Side-chain requirements of a nanobody against an Oceanicoccus STAS/SEC14 domain-containing protein

A shallow, alanine-rich helical surface bordered by acidic residues poses a chemical problem: a binder must cover small nonpolar groups while accommodating the carboxylates beside them. Such a site, on a STAS/SEC14 domain-containing protein from Oceanicoccus, was approached here with a nanobody. All structures and outcomes were computed by a model that predicts the interface, and none was measured in a laboratory.

Target sequence: MNMPCVPKWLGKIIHWNFKGEITTEQLIDTFAELYGDARFDDTRGQVRNYREIKGAFTVEDVRKIAAYDRAAAKTNPYMKVAVVTTGHETHSAFAALYDAELYDTNWEISLFTCEEEALAWVG

Starting nanobody: QVQLVESGGGLVQAGGSLRLSCAASGFTFGNSIMAWYRQAPGKEREWVAAIVVDDGRARYADSVKGRFTISRDNAKNTVYLQMNSLKPEDTAVYYCNVVLIRDNRLTDPYWGQGTQVTVSA

Structure prediction before any mutation:
Amino acid sequence: MNMPCVPKWLGKIIHWNFKGEITTEQLIDTFAELYGDARFDDTRGQVRNYREIKGAFTVEDVRKIAAYDRAAAKTNPYMKVAVVTTGHETHSAFAALYDAELYDTNWEISLFTCEEEALAWVG
Amino acid sequence: QVQLVESGGGLVQAGGSLRLSCAASGFTFGNSIMAWYRQAPGKEREWVAAIVVDDGRARYADSVKGRFTISRDNAKNTVYLQMNSLKPEDTAVYYCNVVLIRDNRLTDPYWGQGTQVTVSA
């Protein structure tokens, strides 16, 4: 399986609805494809919905994803990334780890349990 | 056994300052993410600030940015929340929590008992 999901464009917002068992490598490949898309330069918000994935990311996984996003922030410096989760109590800690890797970027990260609130925040 | 003991709460006038402390024991302090949450009467508990203890990098809720500072003292295994320019809206029970890094995974959080902060007009 090459792609965990196909992104949906909503104006300047890209929406991801991830489902099932997804490896960190598959996520990174998906983000790398976005960052190579001509529309990425005009993207200002992302909604990354993880409510329906199975399993959990490791600390190393989160840091690898953040490193990819840090590289993307060098070419698209202003982004709001809304992470939609089930609200498990560890998710704030994962967000802290992710945000720490992006400390010197202008990417803003926020957690939501409701996709509508996430869309409103990015847009 | 993981233990978190908050202190430093109290009554303060609007515009004043307080410093909360969270003394931690029973785990490797540097392998943790520590945070402050608060809960006002009738409201859900909300995240305030977090620190990745190893590198000292912090993040803050929008409502407290520029007014609150989270920090740590590795020698004392203690995390602090410096709260400046306090507003009545900051009135809440403040809780410390910790999430540990074990075997490349995060544990469920451990919570302290909380300390009351009351900001009068």

Numbering is sequential along each chain and follows no antibody scheme. At the start, the nanobody's Ile33 (CDR1) and Val52 (CDR2) lay against the target helix bearing Ala93, Ala96 and Leu97, while its Arg57 and Arg59 (CDR2) reached target Ala100 and Asp99, respectively. CDR3 spanned target Thr58 to Glu60 and Glu89 to Leu97. Every replacement was made in the nanobody, and each variant was compared with the baseline, the best design up to that point.

1. L106E/T107L, in CDR3, had a strongly negative predicted effect. Leu106 had rested on target Val59, Ala93, Phe94 and Leu97, whereas Thr107 only grazed target Thr90. The variant could not be placed reliably. A carboxylate on that nonpolar patch was the likelier problem, although the replacements were not separated.

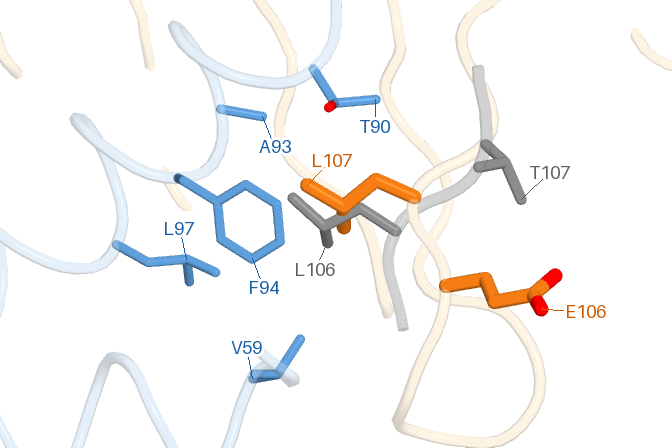
L106E/T107L laid onto the earlier pose near target Val59, Thr90, Ala93, Phe94 and Leu97, with old side chains gray, new ones orange and target residues blue. Here and below, any dashes link polar atoms that lie close in one sampled model; the text goes by what most predictions agree on, which may be fewer bonds.

2. L106F was predicted to bind more weakly. The ring kept leucine's partners and added target Thr90, but the nanobody's Val52 lost target Ala96 and its Arg59 lost target Ala95. The larger side chain may have been accommodated at the expense of CDR2 packing.

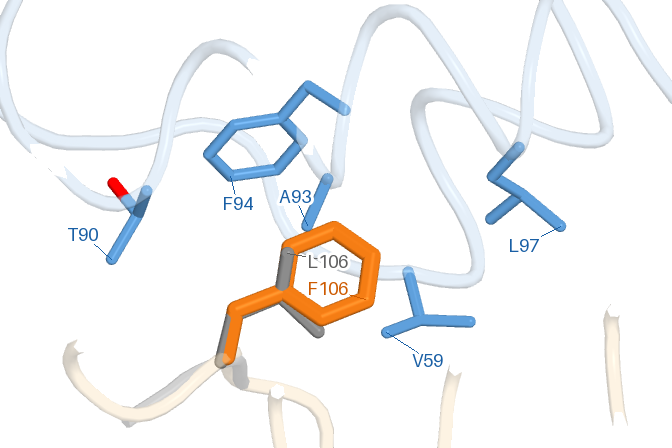
L106F beside target Val59, Thr90, Ala93, Phe94 and Leu97.

3. D108S scored far below the baseline and gave no dependable binding geometry. This CDR3 aspartate had only brushed target His88 and Thr90, so its contacts did not explain the loss. It may have supported the loop's shape.

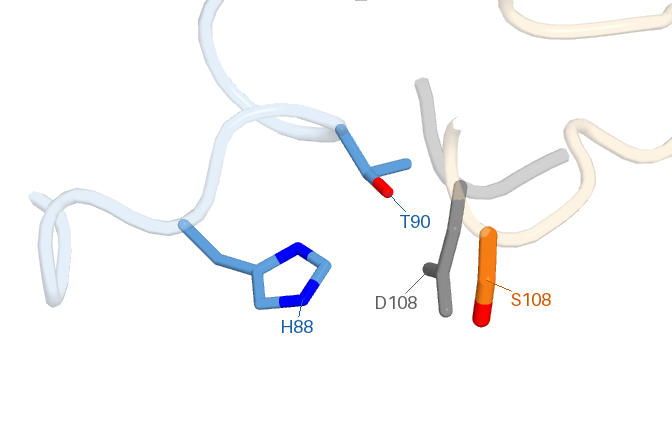
D108S beside target His88 and Thr90.

4. With I33L/I101G, predicted binding was much weaker, and the complex was uncertain. Ile33 had covered target Ala93 and Leu97, and Ile101 had met target Val59. Leucine branches differently from isoleucine, while glycine removes the side chain and loosens the backbone; either could have been responsible.

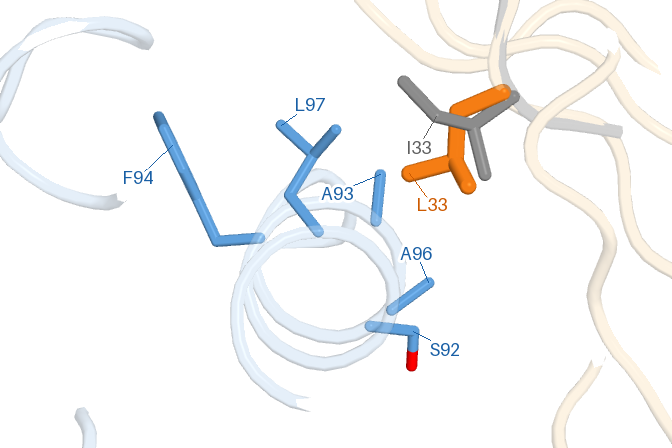
I33L, laid onto the earlier pose, near target Ala93, Ala96 and Leu97.

5. V52L/N104F was predicted to bind far more weakly, with no trustworthy placement. Val52 had packed against target Ala96 and Leu97. Asn104, in CDR3, had hydrogen-bonded to target Thr58 and the Glu60 backbone, and paired its main chain with that of target Val59. Phenylalanine cannot reproduce an amide's hydrogen bonds, though crowding by Leu52 was also possible.

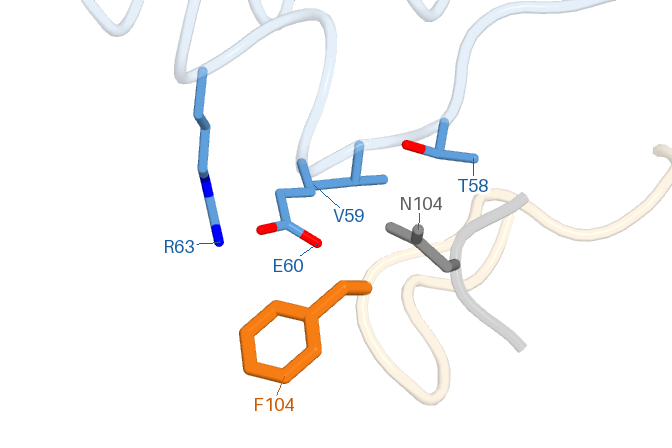
N104F near target Thr58, Val59 and Glu60.

6. For D55T/P109E, the predicted effect was negative. Asp55, in CDR2, had skimmed target Ala100, and threonine made no persistent contact. Glu109 still lay against target Glu89, as proline had, but brought like charges together, a plausible penalty. The nanobody's Ile33, Val52 and Leu106 all lost target Leu97.

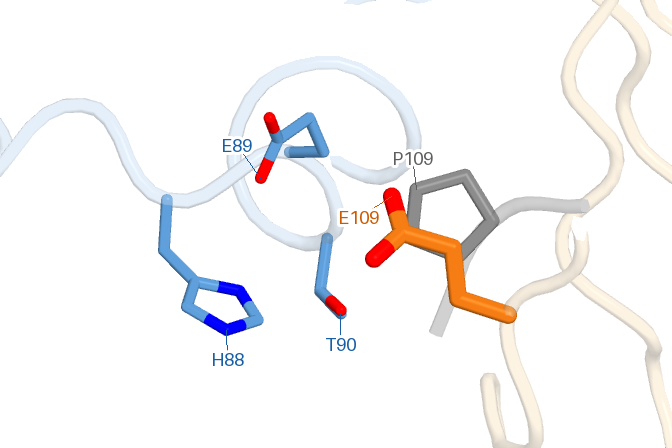
P109E beside target His88, Glu89 and Thr90.

7. N104L/L106Q fell far below the baseline in score, and no credible complex emerged. It put a hydrocarbon where an amide had bonded near target Thr58, and an amide where a hydrocarbon had covered target Val59 and Phe94. Either mismatch could have sufficed.

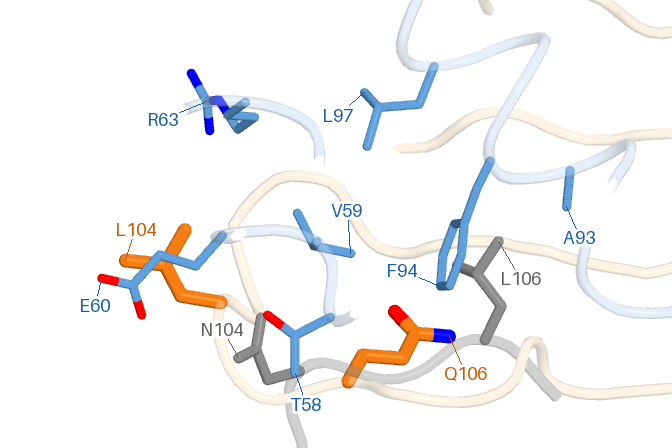
N104L/L106Q near target Thr58, Val59, Glu60, Ala93, Phe94 and Leu97.

8. M34V/D108P made predicted binding much weaker and left the pose unresolved. Met34, in CDR1, had no lasting target contact, and Asp108 only marginal ones. Together with D108S, this suggested an indirect role for the aspartate, although Val34 could have contributed.

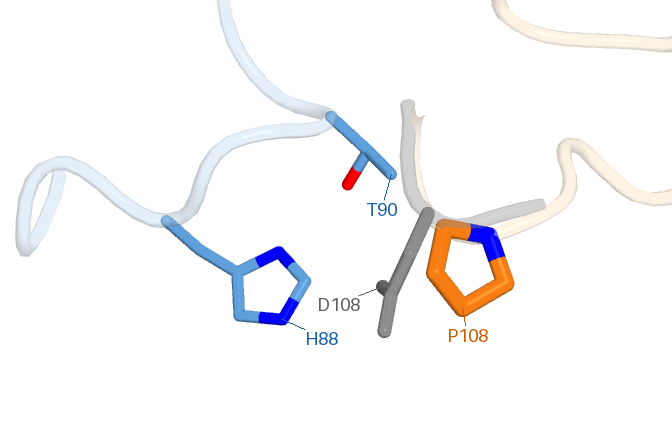
D108P beside target His88 and Thr90.

9. D55T alone was predicted to bind more tightly and became the baseline. The faint contact with target Ala100 disappeared, so new packing did not explain the gain; removing negative charge near an acidic surface might. The result also implicated P109E in the loss seen in variant 6.

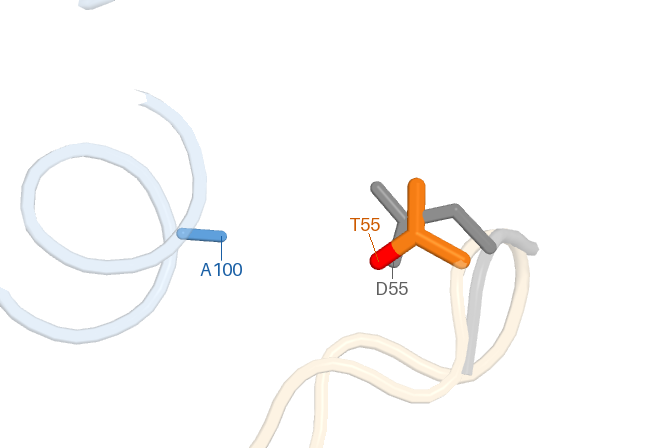
D55T near target Ala100.

10. R57F/T107I scored below the new baseline. Phe57 kept target Ala100 and Tyr103 and added Asp99, but lacked the hydrogen bond that Arg57 made to Tyr103 in this baseline. Ile107 gave up a slight touch on target Thr90, while the nanobody's Val99 gained target Glu89 and Thr90. The missing hydrogen bond was one possible cause.

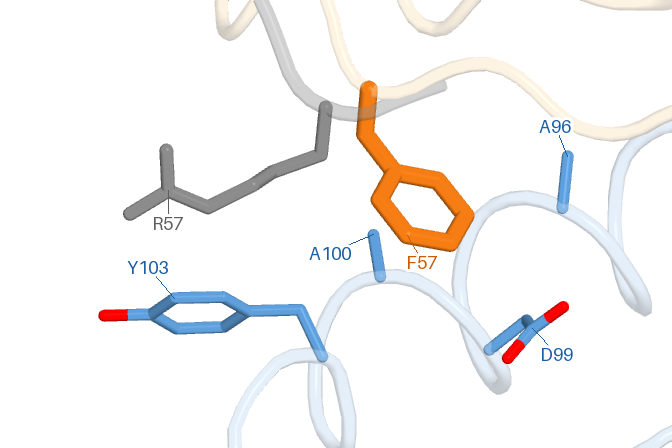
R57F beside target Ala96, Asp99, Ala100 and Tyr103.

11. N31D/R59L had a positive predicted effect, and both replacements were carried forward. Position 31, in CDR1, had no steady contact before or after. Leu59 gave up arginine's salt bridge to target Asp99 but still packed against that residue and Ala95. In the nanobody framework, Tyr37 gained target Glu89 and Trp47 gained target Ser92 and Leu111, although Leu106 lost target Leu97. The shorter side chain may have let the framework approach, but its contribution was not isolated.

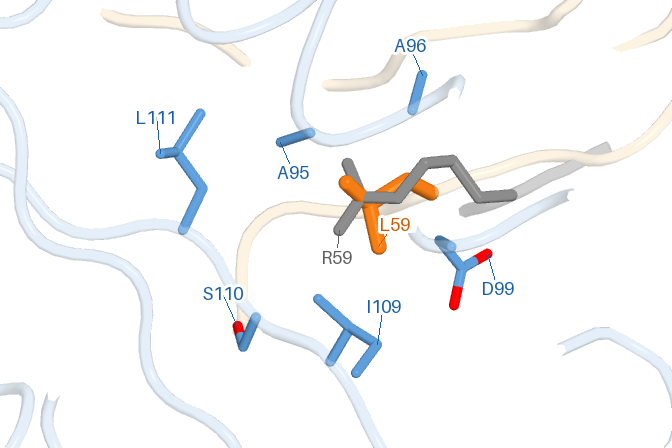
R59L near target Ala95, Ala96, Asp99 and Leu111.

12. With V99Q, predicted binding was stronger, and the variant became the baseline. This CDR3 valine had touched target Ala93; glutamine instead lay against target Glu89 and hydrogen-bonded to Thr90. A longer, neutral amide apparently suited this polar end of the helix. The nanobody's Val52 gained target Ala100 and its Asn104 added packing on target Thr58 and Glu60, while some other contacts lapsed, including the hydrogen bond from its Tyr37 to target Ser92.

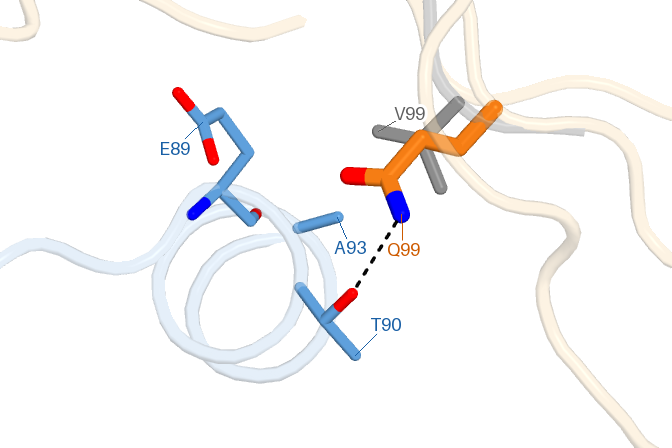
V99Q beside target Glu89, Thr90 and Ala93.

13. N104R was predicted to bind more weakly. The main-chain pairing with target Val59 survived, but the hydrogen bonds and packing at Thr58 and Glu60 did not, and the nanobody's Leu106 lost target Ala93. The site appeared to favor a short amide over a long cation, despite the nearby acid.

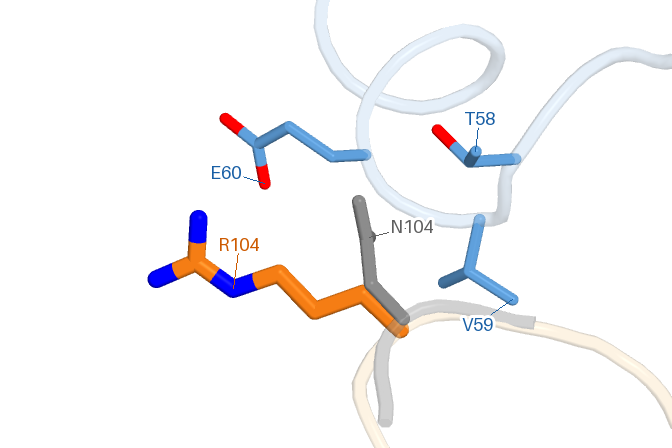
N104R beside target Thr58, Val59 and Glu60.

14. The predicted effect of I101Y/L106F was negative. Tyr101 pressed on target Val59, which isoleucine by then scarcely reached, Phe106 again added target Thr90, and the nanobody's Tyr37 regained its bond to target Ser92. These gains did not explain the decline, but Phe106 had already been unfavorable alone.

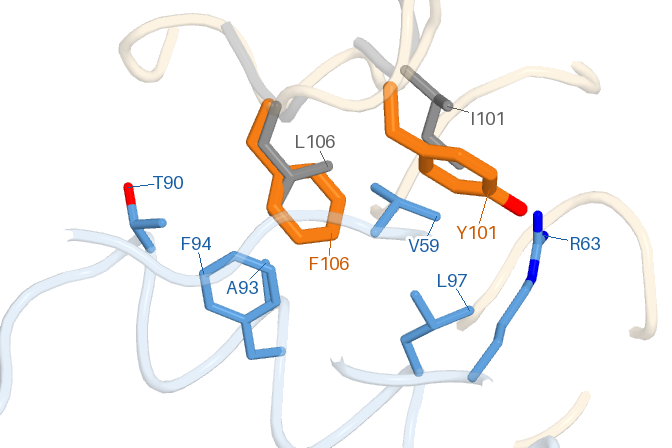
I101Y/L106F near target Val59, Thr90, Ala93 and Phe94.

15. R105L left predicted binding essentially unchanged and was not adopted. Arginine had grazed target Val59, whereas leucine leaned on target Thr58. This CDR3 position seemed tolerant of either chemistry.

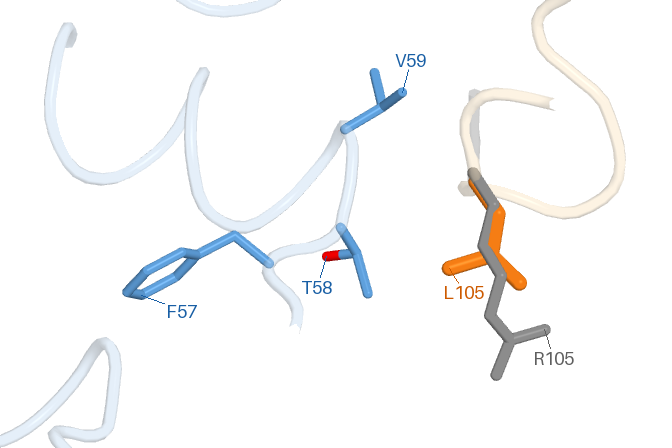
R105L near target Phe57, Thr58 and Val59.

16. L106M/P109R scored far below the baseline, with no reliable pose. Methionine preserved nonpolar character but lacked the branched shape that had fitted target Val59, Ala93 and Phe94. Arginine might have complemented target Glu89, yet it removed proline's constraint on the loop. Their effects could not be separated.

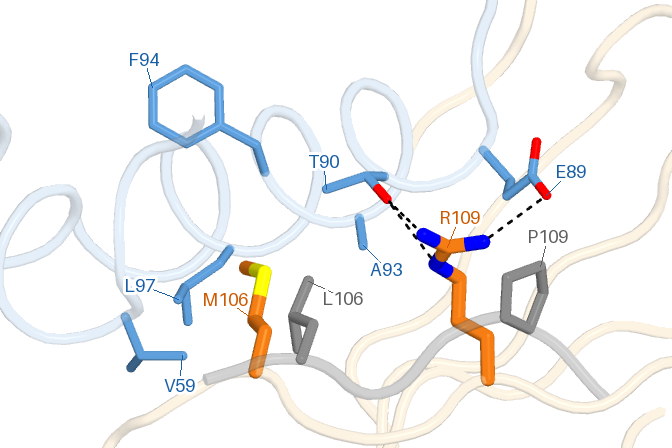
L106M/P109R near target Val59, Glu89, Ala93 and Phe94.

17. L106D was predicted to bind much more weakly. Aspartate kept none of leucine's contacts, and the nanobody's Gln99 and Asn104 lost their hydrogen bonds to target Thr90 and Thr58, respectively. New contacts, including a salt bridge from its Arg57 to target Asp99, did not compensate. This single replacement supported the inference that nonpolar packing at position 106 anchored CDR3.

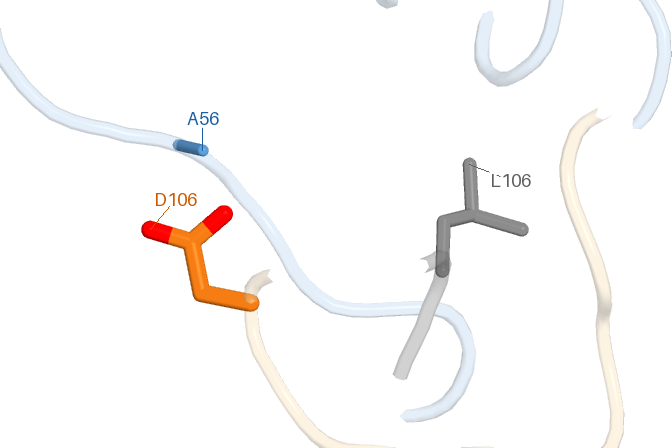
L106D near target Ala56, with the old binder laid onto the new pose.

18. A58V/L59P, in CDR2, had a large negative predicted effect. Val58 lost alanine's slight contact with target Asp99, and Pro59 kept target Ala96 and Asp99 but not Ala95. These small differences hardly accounted for the drop; proline, lacking a backbone NH, may have disturbed the nanobody's strand.

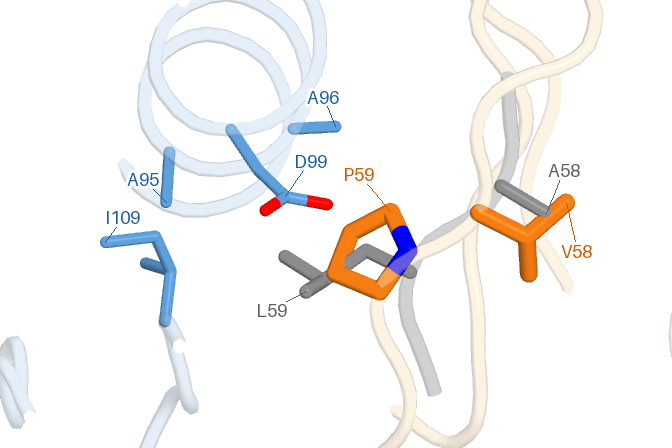
A58V/L59P near target Ala95, Ala96 and Asp99.

The best design overall was variant 12, carrying N31D/D55T/R59L/V99Q. It scored far above the starting nanobody, and its interface was predicted with confidence.

Final nanobody: QVQLVESGGGLVQAGGSLRLSCAASGFTFGDSIMAWYRQAPGKEREWVAAIVVDTGRALYADSVKGRFTISRDNAKNTVYLQMNSLKPEDTAVYYCNVQLIRDNRLTDPYWGQGTQVTVSA

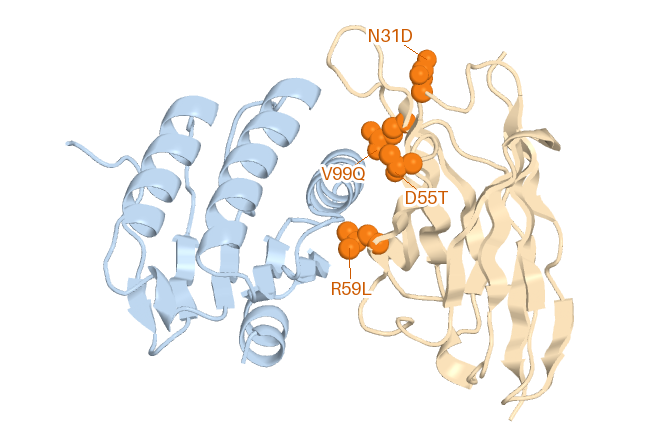
The whole final complex, with the target pale blue, the nanobody pale orange and side chains differing from the start as orange spheres.

For this target, the predictions favored a compact nonpolar core with neutral hydrogen-bonding groups at its edges. In CDR3, they favored leucine at 106 on target Val59, Ala93 and Phe94, asparagine at 104 along target Thr58 to Glu60, and glutamine at 99 beside target Glu89 and Thr90. The nanobody's aliphatic Ile33, Val52 and Leu59 covered the target's helical alanines, and its Arg57 met target Tyr103, though none of these was tested alone. Framework Tyr37 and Trp111 on target Glu89, Trp47 on target Ser92 and Leu111, and a salt bridge from Lys65 to target Glu108 completed the modelled interface.

Within the nanobody, the predictions also favored threonine over aspartate at 55, and keeping Asp108 despite its scant contact. They argued against an acidic or aromatic residue at 106 and arginine at 104 and, less certainly because those replacements came in pairs, against nonpolar residues at 104, proline at 59 and a charged residue in place of Pro109.